# Reading substitutions in a minibinder for a sigma factor

The target is a Sigma-70 family RNA polymerase sigma factor from Sphingobacteriaceae.

Target sequence: MSERTKEELLFKKHYKSLCHFAWGMTSDMLAAEDVVSDAFLVYFNQKDRISEDETAIKNFLYSTVRFSCYNLARQRKIVNRYWEKNGYLDRYDSEIENNIIRSEVLAEILSIVATLPNACQQVFRKGYLEGLSNAEIAEEMGIRVNTVKTQKQRGMQVLIQKLNPEFLALFIFFIKN

Starting binder sequence: SELEEILAELSKEEKDLKQQLLNVFNDDDDDDDDDKDRLIIELAELIAQISMQMRMLRRMIEEEERRRQ

Folding the sequences together gives this model.
């Protein structure tokens, strides 16, 4: 089966349900479709680093869509609060800010994750993007739960140091809620 | 310049807050403490606010440099 046909089947299988999910979070059909389309682009650019298991792929796509939807809402709240305080609210187009958040946040996070040691990368993706618990990660990787916790801490330390702080806040809010 | 001095002060504050965030996140306590999670979120949001201020200041400095060209 060609890689193009495989990608088309994945898209057809999940696109509609992901759009319904994103629509429920954004209440904006154009934004929902854009978020879902971007999630597939993120997946295809990263698929060599993601499990080929269909459940893992589904969880990655849903986590990516959810993350993008939270980022849209959270970034708008942060920007509006800041500019209301400083008198700049009317000078910035929210459409431009939304496009930046969807593309740049995920791309930068995944780029930084790719610089981590393999064990850290796997723990990060399984825990934060695929939604596995620490116990599930430990079982899949054949390591102890405390090792999973330590690897998460190492990954977060790198993100705190290297990730754009506005993107970091969105990511932290996402993982703690 | 005045803008560059303000930017340097914010950069120092950002670094200090990042270190505080690292210390809280790496704290070897147990765990799923809601107070710890709230502090982590609050520190991250404060760092983001400072970063947004710095981004705006950099734009203002760049605009002044462009006008002088």
């Amino acid at each position: 089966m060609s890689e193009r046909t495989k990608e088309e089947l994945l898209f057809k299988k999940h696109y509609k349900s992901l759009c319904h999910f994103a629509w429920g979070m954004t209440s904006d059909m154009l934004a929902a479709e854009d978020v879902v389309s971007d999630a597939f682009l993120v997946y295809f650019n990263q698929k060599d680093r993601i499990s080929e298991d269909e459940t893992a792929i589904k969880n990655f796509l849903y986590s990516t869509v959810r993350f993008s939807c939270y980022n849209l809402a959270r970034q708008r709240k942060i920007v509006n609060r800041y500019w209301e305080k400083n008198g700049y609210l009317d000078r910035y187009d929210s459409e431009i800010e939304n496009n930046i958040i969807r593309s740049e946040v995920l791309a930068e996070i995944l780029s930084i994750v790719a610089t981590l040691p393999n064990a850290c990368q796997q723990v990060f993706r399984k825990g934060y993007l695929e939604g596995l618990s620490n116990a599930e990660i430990a079982e899949e990787m054949g390591i102890r739960v405390n090792t999973v916790k330590t690897q998460k801490q190492r990954g977060m330390q790198v993100l705190i140091q290297k990730l754009n702080p506005e993107f970091l806040a969105l990511f932290i809010f996402f993982i703690k809620n | 310049s005045e803008l560059e001095e303000i930017l340097a002060e914010l950069s120092k504050e950002e670094k200090d807050l990042k270190q505080q965030l690292l210390n809280v996140f790496n704290d070897d306590d147990d765990d799923d403490d809601d107070d710890k999670d709230r502090l982590i979120i609050e520190l991250a949001e404060l760092i983001a606010q400072i970063s947004m201020q710095m981004r705006m200041l950099r734009r203002m400095i760049e605009e002044e440099e462009r006008r002088r060209q």

Nothing here is measured experimentally: all structures and effects on binding are computational predictions.

## 1. Ala44Ile

Q: Could Ala44Ile, in the binder's second helix, weaken the interaction with the target?

A: Yes, it likely weakens it greatly. Ala44 rests against the target's Ala169 and Ile172, whereas the mutant has no reliably modelled binding position. A branched side chain may be too bulky for so close a fit. The starting design remains the template, the leading design on which each new mutant is built.

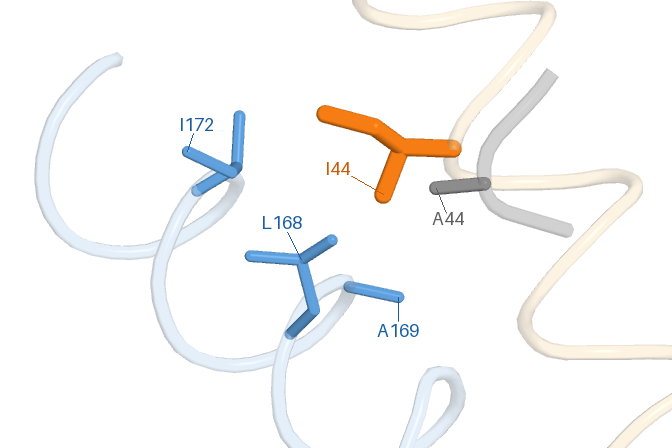
Ala44Ile beside target Leu168, Ala169 and Ile172, with the old side chain gray, the new one orange and target residues blue. Throughout, dashed lines are the polar contacts of just the one model drawn; some don't hold up in repeat predictions, and the text doesn't count them.

## 2. Lys18Ala

Q: Does Lys18Ala, in the binder's first helix, favour or disfavour binding?

A: It is predicted to disfavour binding strongly. Lys18 lies against the target's Ile160, and with alanine the complex cannot be modelled with confidence. Lysine has a long hydrocarbon stem beneath its charge, which may provide cover that a methyl group cannot.

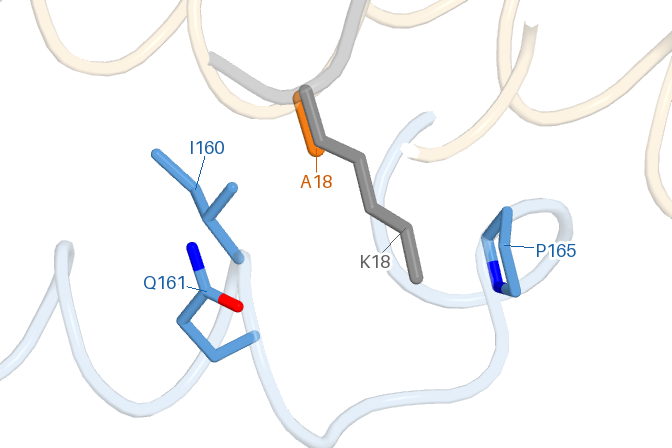
Lys18Ala overlaid on the template's pose, near target Ile160, Gln161 and Pro165.

## 3. Lys18Asn

Q: What does Lys18Asn do to the interaction with the target?

A: It is expected to loosen it greatly. The template's contact with target Ile160 again gives way to an uncertain placement of the binder. Asparagine is polar but short and uncharged, so polarity alone seems no replacement for lysine.

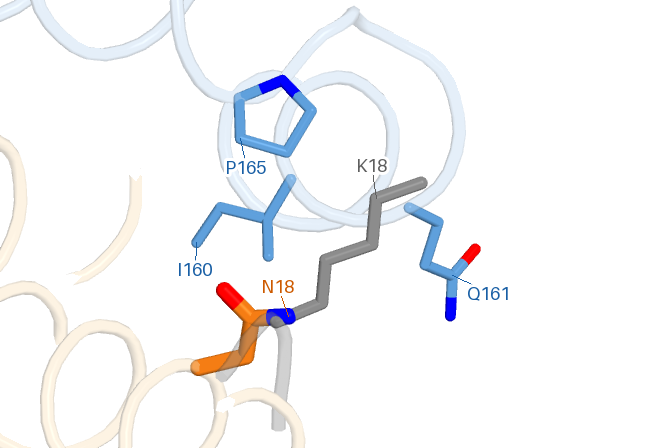
Lys18Asn near target Ile160, Gln161 and Pro165.

## 4. Leu21Ile

Q: Could Leu21Ile, in the binder's first helix, weaken the interaction?

A: Yes, it likely weakens it. Both side chains meet the target's Ile160, and the mutant even adds contacts from binder Glu14 to target Pro165 and binder Ser51 to target Glu166. The contacts do not explain the decline, though isoleucine's branch near the backbone generally suits helices less well.

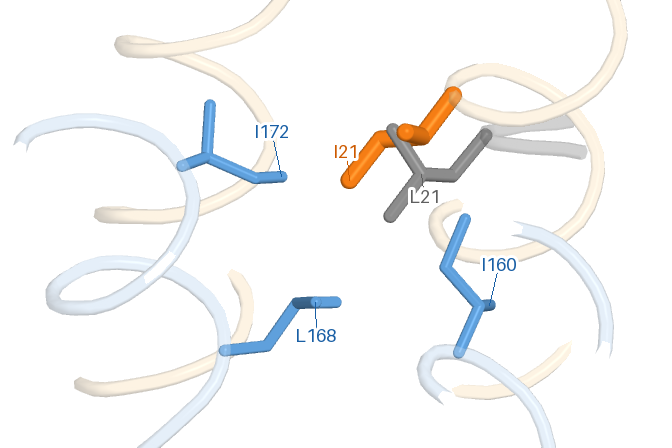
Leu21Ile with target Ile160, Leu168 and Ile172.

## 5. Ala44Met

Q: Is the binder's Ala44Met favourable or unfavourable for binding?

A: It is strongly unfavourable in the prediction. Where alanine fits against target Ala169 and Ile172, methionine yields no dependable model of the complex. Since this flexible chain fares badly just as isoleucine does, size is the probable obstacle.

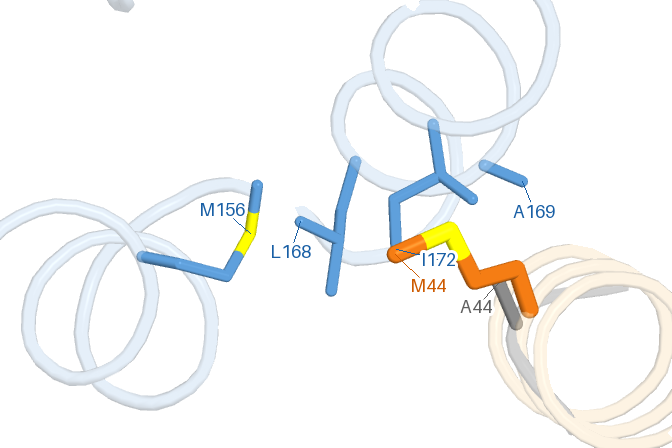
Ala44Met overlaid on the template's pose, near target Met156, Leu168, Ala169 and Ile172.

## 6. Asp37Asn

Q: What does Asp37Asn, early in the binder's second helix, do to the interaction?

A: It is predicted to tighten it, and this mutant becomes the template. Asp37 forms a salt bridge with the target's Lys176; Asn37 keeps touching that lysine and forms a hydrogen bond instead. The binder repositions, bringing its Ile40 against Lys176, while its Phe25 leaves target Gln153 and its Met56 leaves target Tyr82 and Tyr88.

Position 37 follows a long run of aspartates, so a neutral amide may ease repulsion within the binder while still pairing with the lysine.

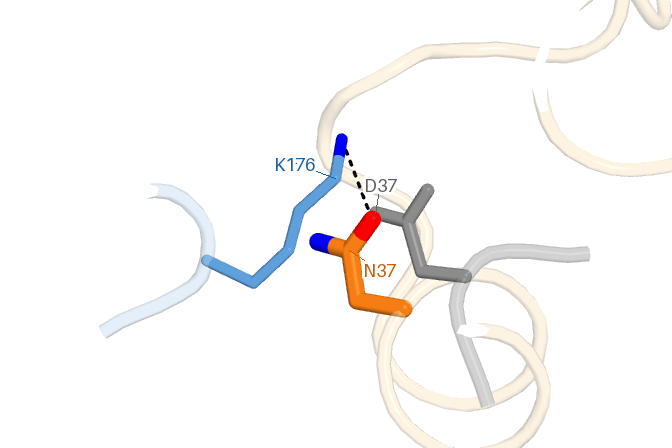
Asp37Asn with target Lys176.

## 7. Lys18Val

Q: Could Lys18Val weaken the new template's interaction with the target?

A: Yes, it likely weakens it a great deal. Valine only grazes target Ile160, probably for lack of reach. The binder moves: its Leu22, Asn26 and Ala48 lose target Gln157, Gln153 and Glu166, respectively. New contacts, including binder Phe25 against Ile160, apparently do not compensate.

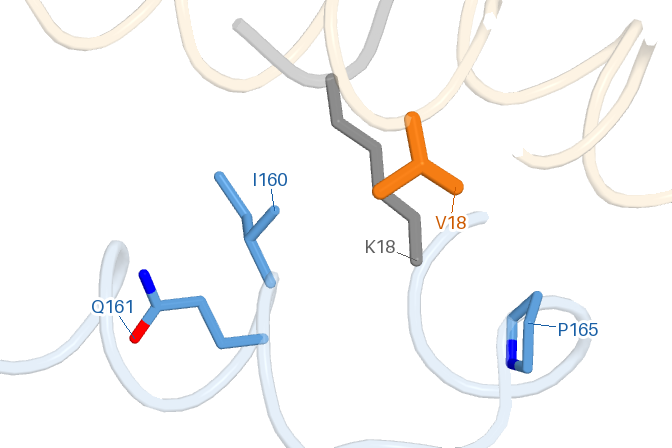
Lys18Val near target Ile160, Gln161 and Pro165.

## 8. Glu45Asp

Q: Does Glu45Asp, in the binder's second helix, favour or disfavour binding?

A: It does neither in the prediction, so the template keeps glutamate. In this template Glu45 just brushes the target's Ala169, while the shorter Asp45 makes a salt bridge with target Arg74. Either acid seems acceptable, and a new salt bridge need not improve a design.

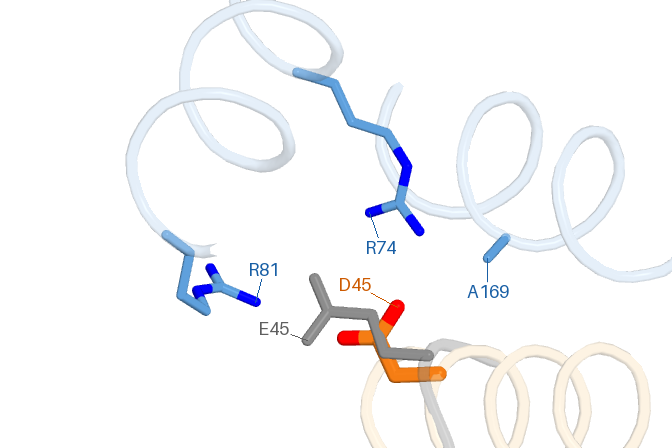
Glu45Asp with target Arg74, Arg81 and Ala169.

## 9. Ile41Leu

Q: What does Ile41Leu, in the binder's second helix, do to the interaction?

A: It is expected to loosen it. Ile41 meets the target's Phe173 and Lys176. Leucine keeps these and reaches target Ile172, but the binder's Ile40 loses its own contact with Ile172. Although binder Phe25 regains target Gln153, the altered shape may disturb how neighbouring side chains share the surface.

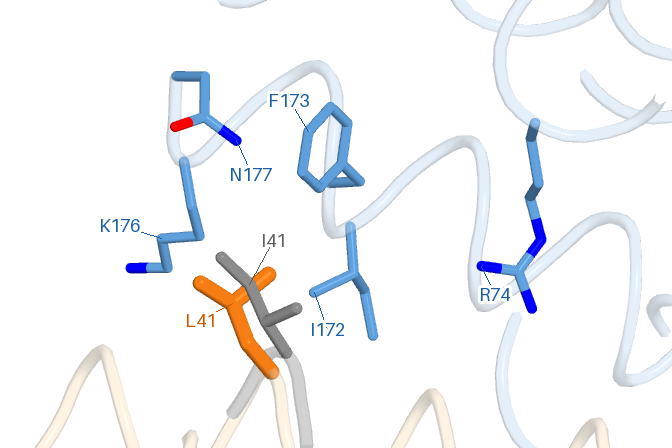
Ile41Leu with target Arg74, Ile172, Phe173, Lys176 and Asn177.

## 10. Ala44Gly

Q: Could the binder's Ala44Gly weaken the interaction?

A: Yes, it likely weakens it. Without the methyl group, contact with target Ala169 and Ile172 nearly vanishes, even though binder Glu45 and Met56 now reach target Arg74 and Tyr82. Glycine also tends to destabilize helices. Taken with the bulkier mutants, this suggests a space that alanine just fills.

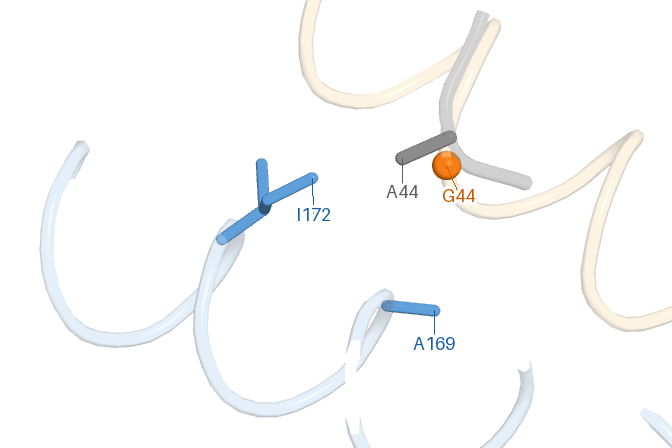
Ala44Gly with target Ala169 and Ile172.

## 11. Leu21Met

Q: Does the binder's Leu21Met favour or disfavour binding?

A: It is predicted to disfavour binding. Methionine retains leucine's contacts with target Ile160 and Ile172 and extends to Leu168. Elsewhere, binder Phe25 gains target Gln153 and binder Ile40 loses target Lys176. These changes offer no clear explanation, but with isoleucine also faring worse, leucine's shape may matter beyond its hydrophobicity.

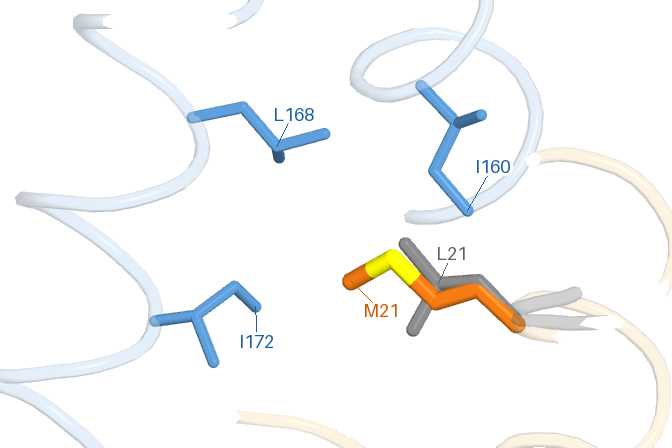
Leu21Met with target Ile160, Leu168 and Ile172, the template laid onto the mutant's pose.

## 12. Arg55Asn

Q: What does Arg55Asn, farther along the binder's second helix, do to the interaction?

A: Nothing notable; the interaction is predicted to hold, and the template is unchanged. Arginine's salt bridge to target Glu166 disappears, and asparagine finds no lasting partner. The binder resettles with its Gln49 against target Tyr82. The salt bridge therefore seems dispensable, or its loss is offset by the new arrangement.

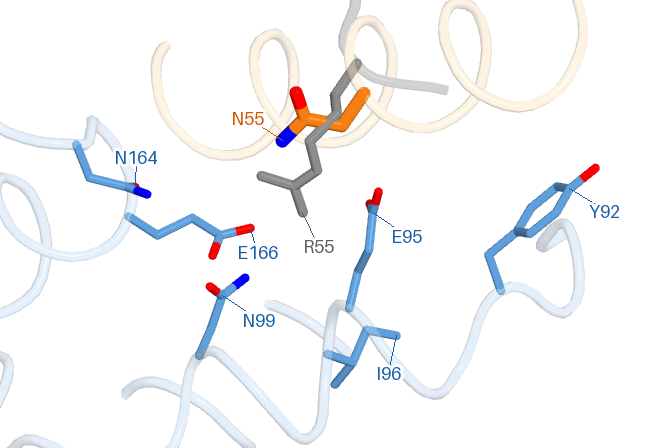
Arg55Asn near target Tyr92, Glu95, Ile96, Asn99, Asn164 and Glu166.

## 13. Glu45Leu

Q: Could the binder's Glu45Leu weaken the interaction?

A: Yes, it likely weakens it. Leucine, like glutamate, only skims target Ala169, and the binder changes position. Direct contacts say little about why. Since aspartate is tolerated, a negative charge may suit the neighbourhood of target Arg74 better than a hydrophobic group with little to rest on.

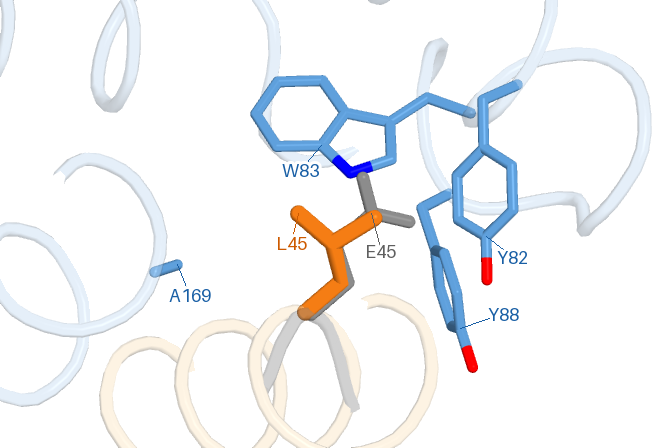
Glu45Leu with target Tyr82, Trp83, Tyr88 and Ala169, the template laid onto the mutant's pose.

## 14. Lys18Pro

Q: Is the binder's Lys18Pro favourable or unfavourable for binding?

A: It is predicted to be unfavourable. Proline hardly reaches target Ile160, and binder Ile40 loses target Lys176 while binder Phe25 gains target Gln153. Like the other replacements here, proline lacks lysine's length and charge. The contacts leave unexplained why this usual helix breaker costs less than they do.

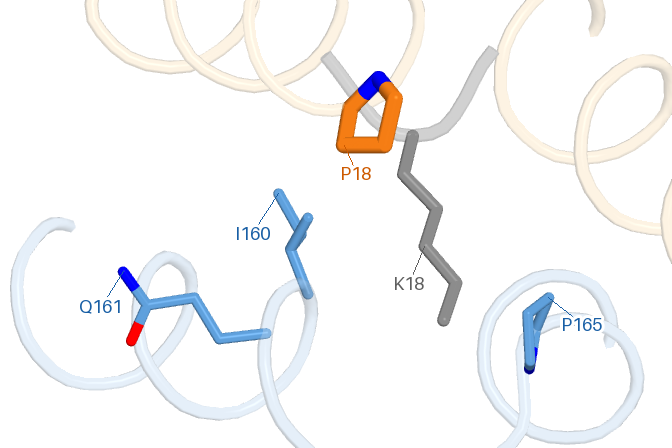
Lys18Pro near target Ile160, Gln161 and Pro165.

## 15. Arg55Phe

Q: What does the binder's Arg55Phe do to the interaction?

A: It is expected to tighten it, and this mutant becomes the template. The salt bridge to target Glu166 gives way to an aromatic ring lying against target Glu95, Ile96 and Asn99. As the binder adjusts, its Arg59 forms a salt bridge with target Asp93, its Met56 and Phe25 regain target Tyr82 and Gln153, and its Met52 leaves Glu166.

Removing arginine in favour of asparagine makes little difference, so the gain probably comes from the ring covering this partly hydrophobic patch and the repositioning that accompanies it.

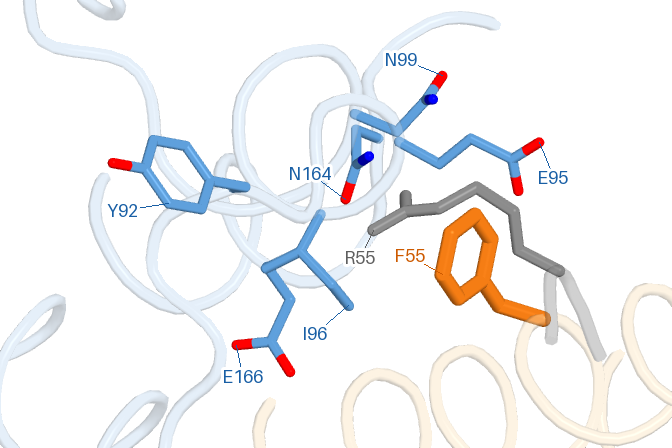
Arg55Phe with target Tyr92, Glu95, Ile96, Asn99, Asn164 and Glu166.

## 16. Phe25Trp

Q: Could Phe25Trp, in the binder's first helix, weaken the interaction?

A: Unlikely; it should stay similar, so the template keeps phenylalanine. Tryptophan preserves the contacts with target Gln153 and Met156 and extends to Ile175 and Lys176. There appears to be room for a larger ring, but the wider coverage brings no clear predicted benefit.

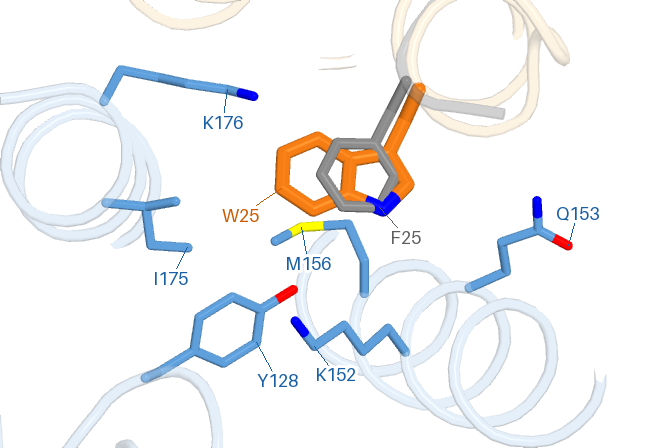
Phe25Trp with target Tyr128, Lys152, Gln153, Met156, Ile175 and Lys176.

## 17. Arg59Asn

Q: Does Arg59Asn, late in the binder's second helix, favour or disfavour binding?

A: It is predicted to disfavour binding strongly. Arg59 makes salt bridges with the target's Asp93 and Glu95, whereas asparagine only glances off target Phe60 in a displaced complex. Binder Phe55 also loses target Glu95 and Ile96, despite gains elsewhere by binder Phe25 and Ile41. Arginine's charge and reach may hold this end of the helix where the ring can engage.

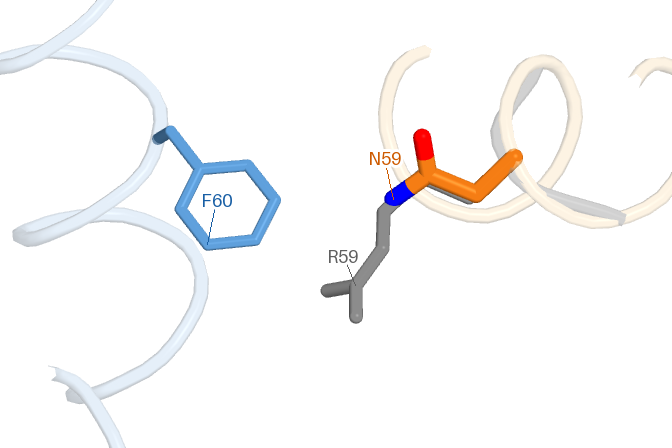
Arg59Asn near target Phe60, the template laid onto the mutant's pose.

## 18. Arg59Ile

Q: What does the binder's Arg59Ile do to the interaction?

A: It is expected to loosen it greatly. Isoleucine cannot form the salt bridges to target Asp93 and Glu95, and makes only faint contact with target Phe60. The binder moves, and its Asn26, Glu45 and Phe55 lose their links to target Gln153, Arg74 and Glu95, respectively. With both a polar and a hydrophobic replacement faring badly, the acidic patch seems to call for a long, positive side chain.

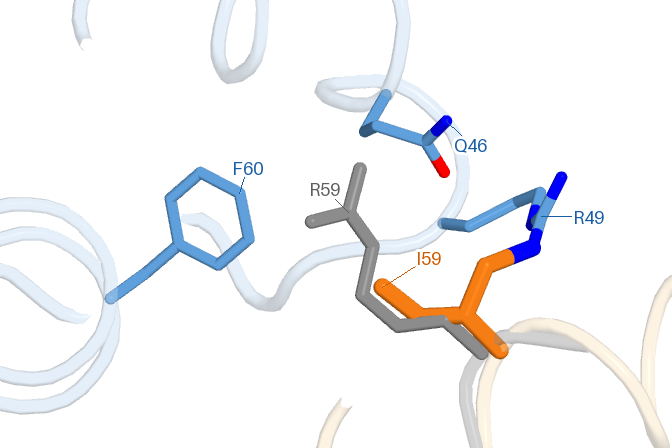
Arg59Ile with target Gln46, Arg49 and Phe60, the template laid onto the mutant's pose.

## The resulting design and what the target favours

The best design overall carries Asp37Asn and Arg55Phe. It is predicted to be far better than the starting binder, and its interface is modelled with confidence.

Final binder sequence: SELEEILAELSKEEKDLKQQLLNVFNDDDDDDDDDKNRLIIELAELIAQISMQMFMLRRMIEEEERRRQ

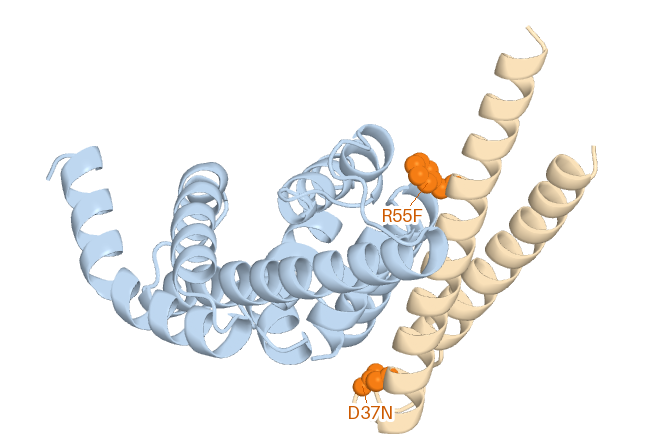
The whole final complex, with the target pale blue, the binder pale orange and the side chains that differ from the start as orange spheres.

The predictions favour a closely fitted hydrophobic centre. On the binder's first helix, that means the long Lys18 and Leu21 against target Ile160, and an aromatic ring at position 25, phenylalanine or tryptophan, against target Gln153 and Met156. On the second helix, it means Ile41 beside target Lys176 and the small Ala44 against target Ala169 and Ile172. Binder Leu22, Ile40, Ile47 and Ala48 also contribute contacts, but their alternatives are untested.

Around this centre, the predictions favour neutral, hydrogen-bonding Asn37 for target Lys176 and an acid at binder position 45 near target Arg74. Farther along, they favour binder Phe55 over target Glu95, Ile96 and Asn99, supported by binder Arg59 pairing with target Asp93 and Glu95.

They argue against short, uncharged residues at binder positions 18 and 59, bulky residues or glycine at 44, and leucine in place of the acid at 45. Even the conservative hydrophobic substitutions tried at 21 and 41 are predicted to weaken binding, so touching more of the target is not in itself a reason to keep a substitution.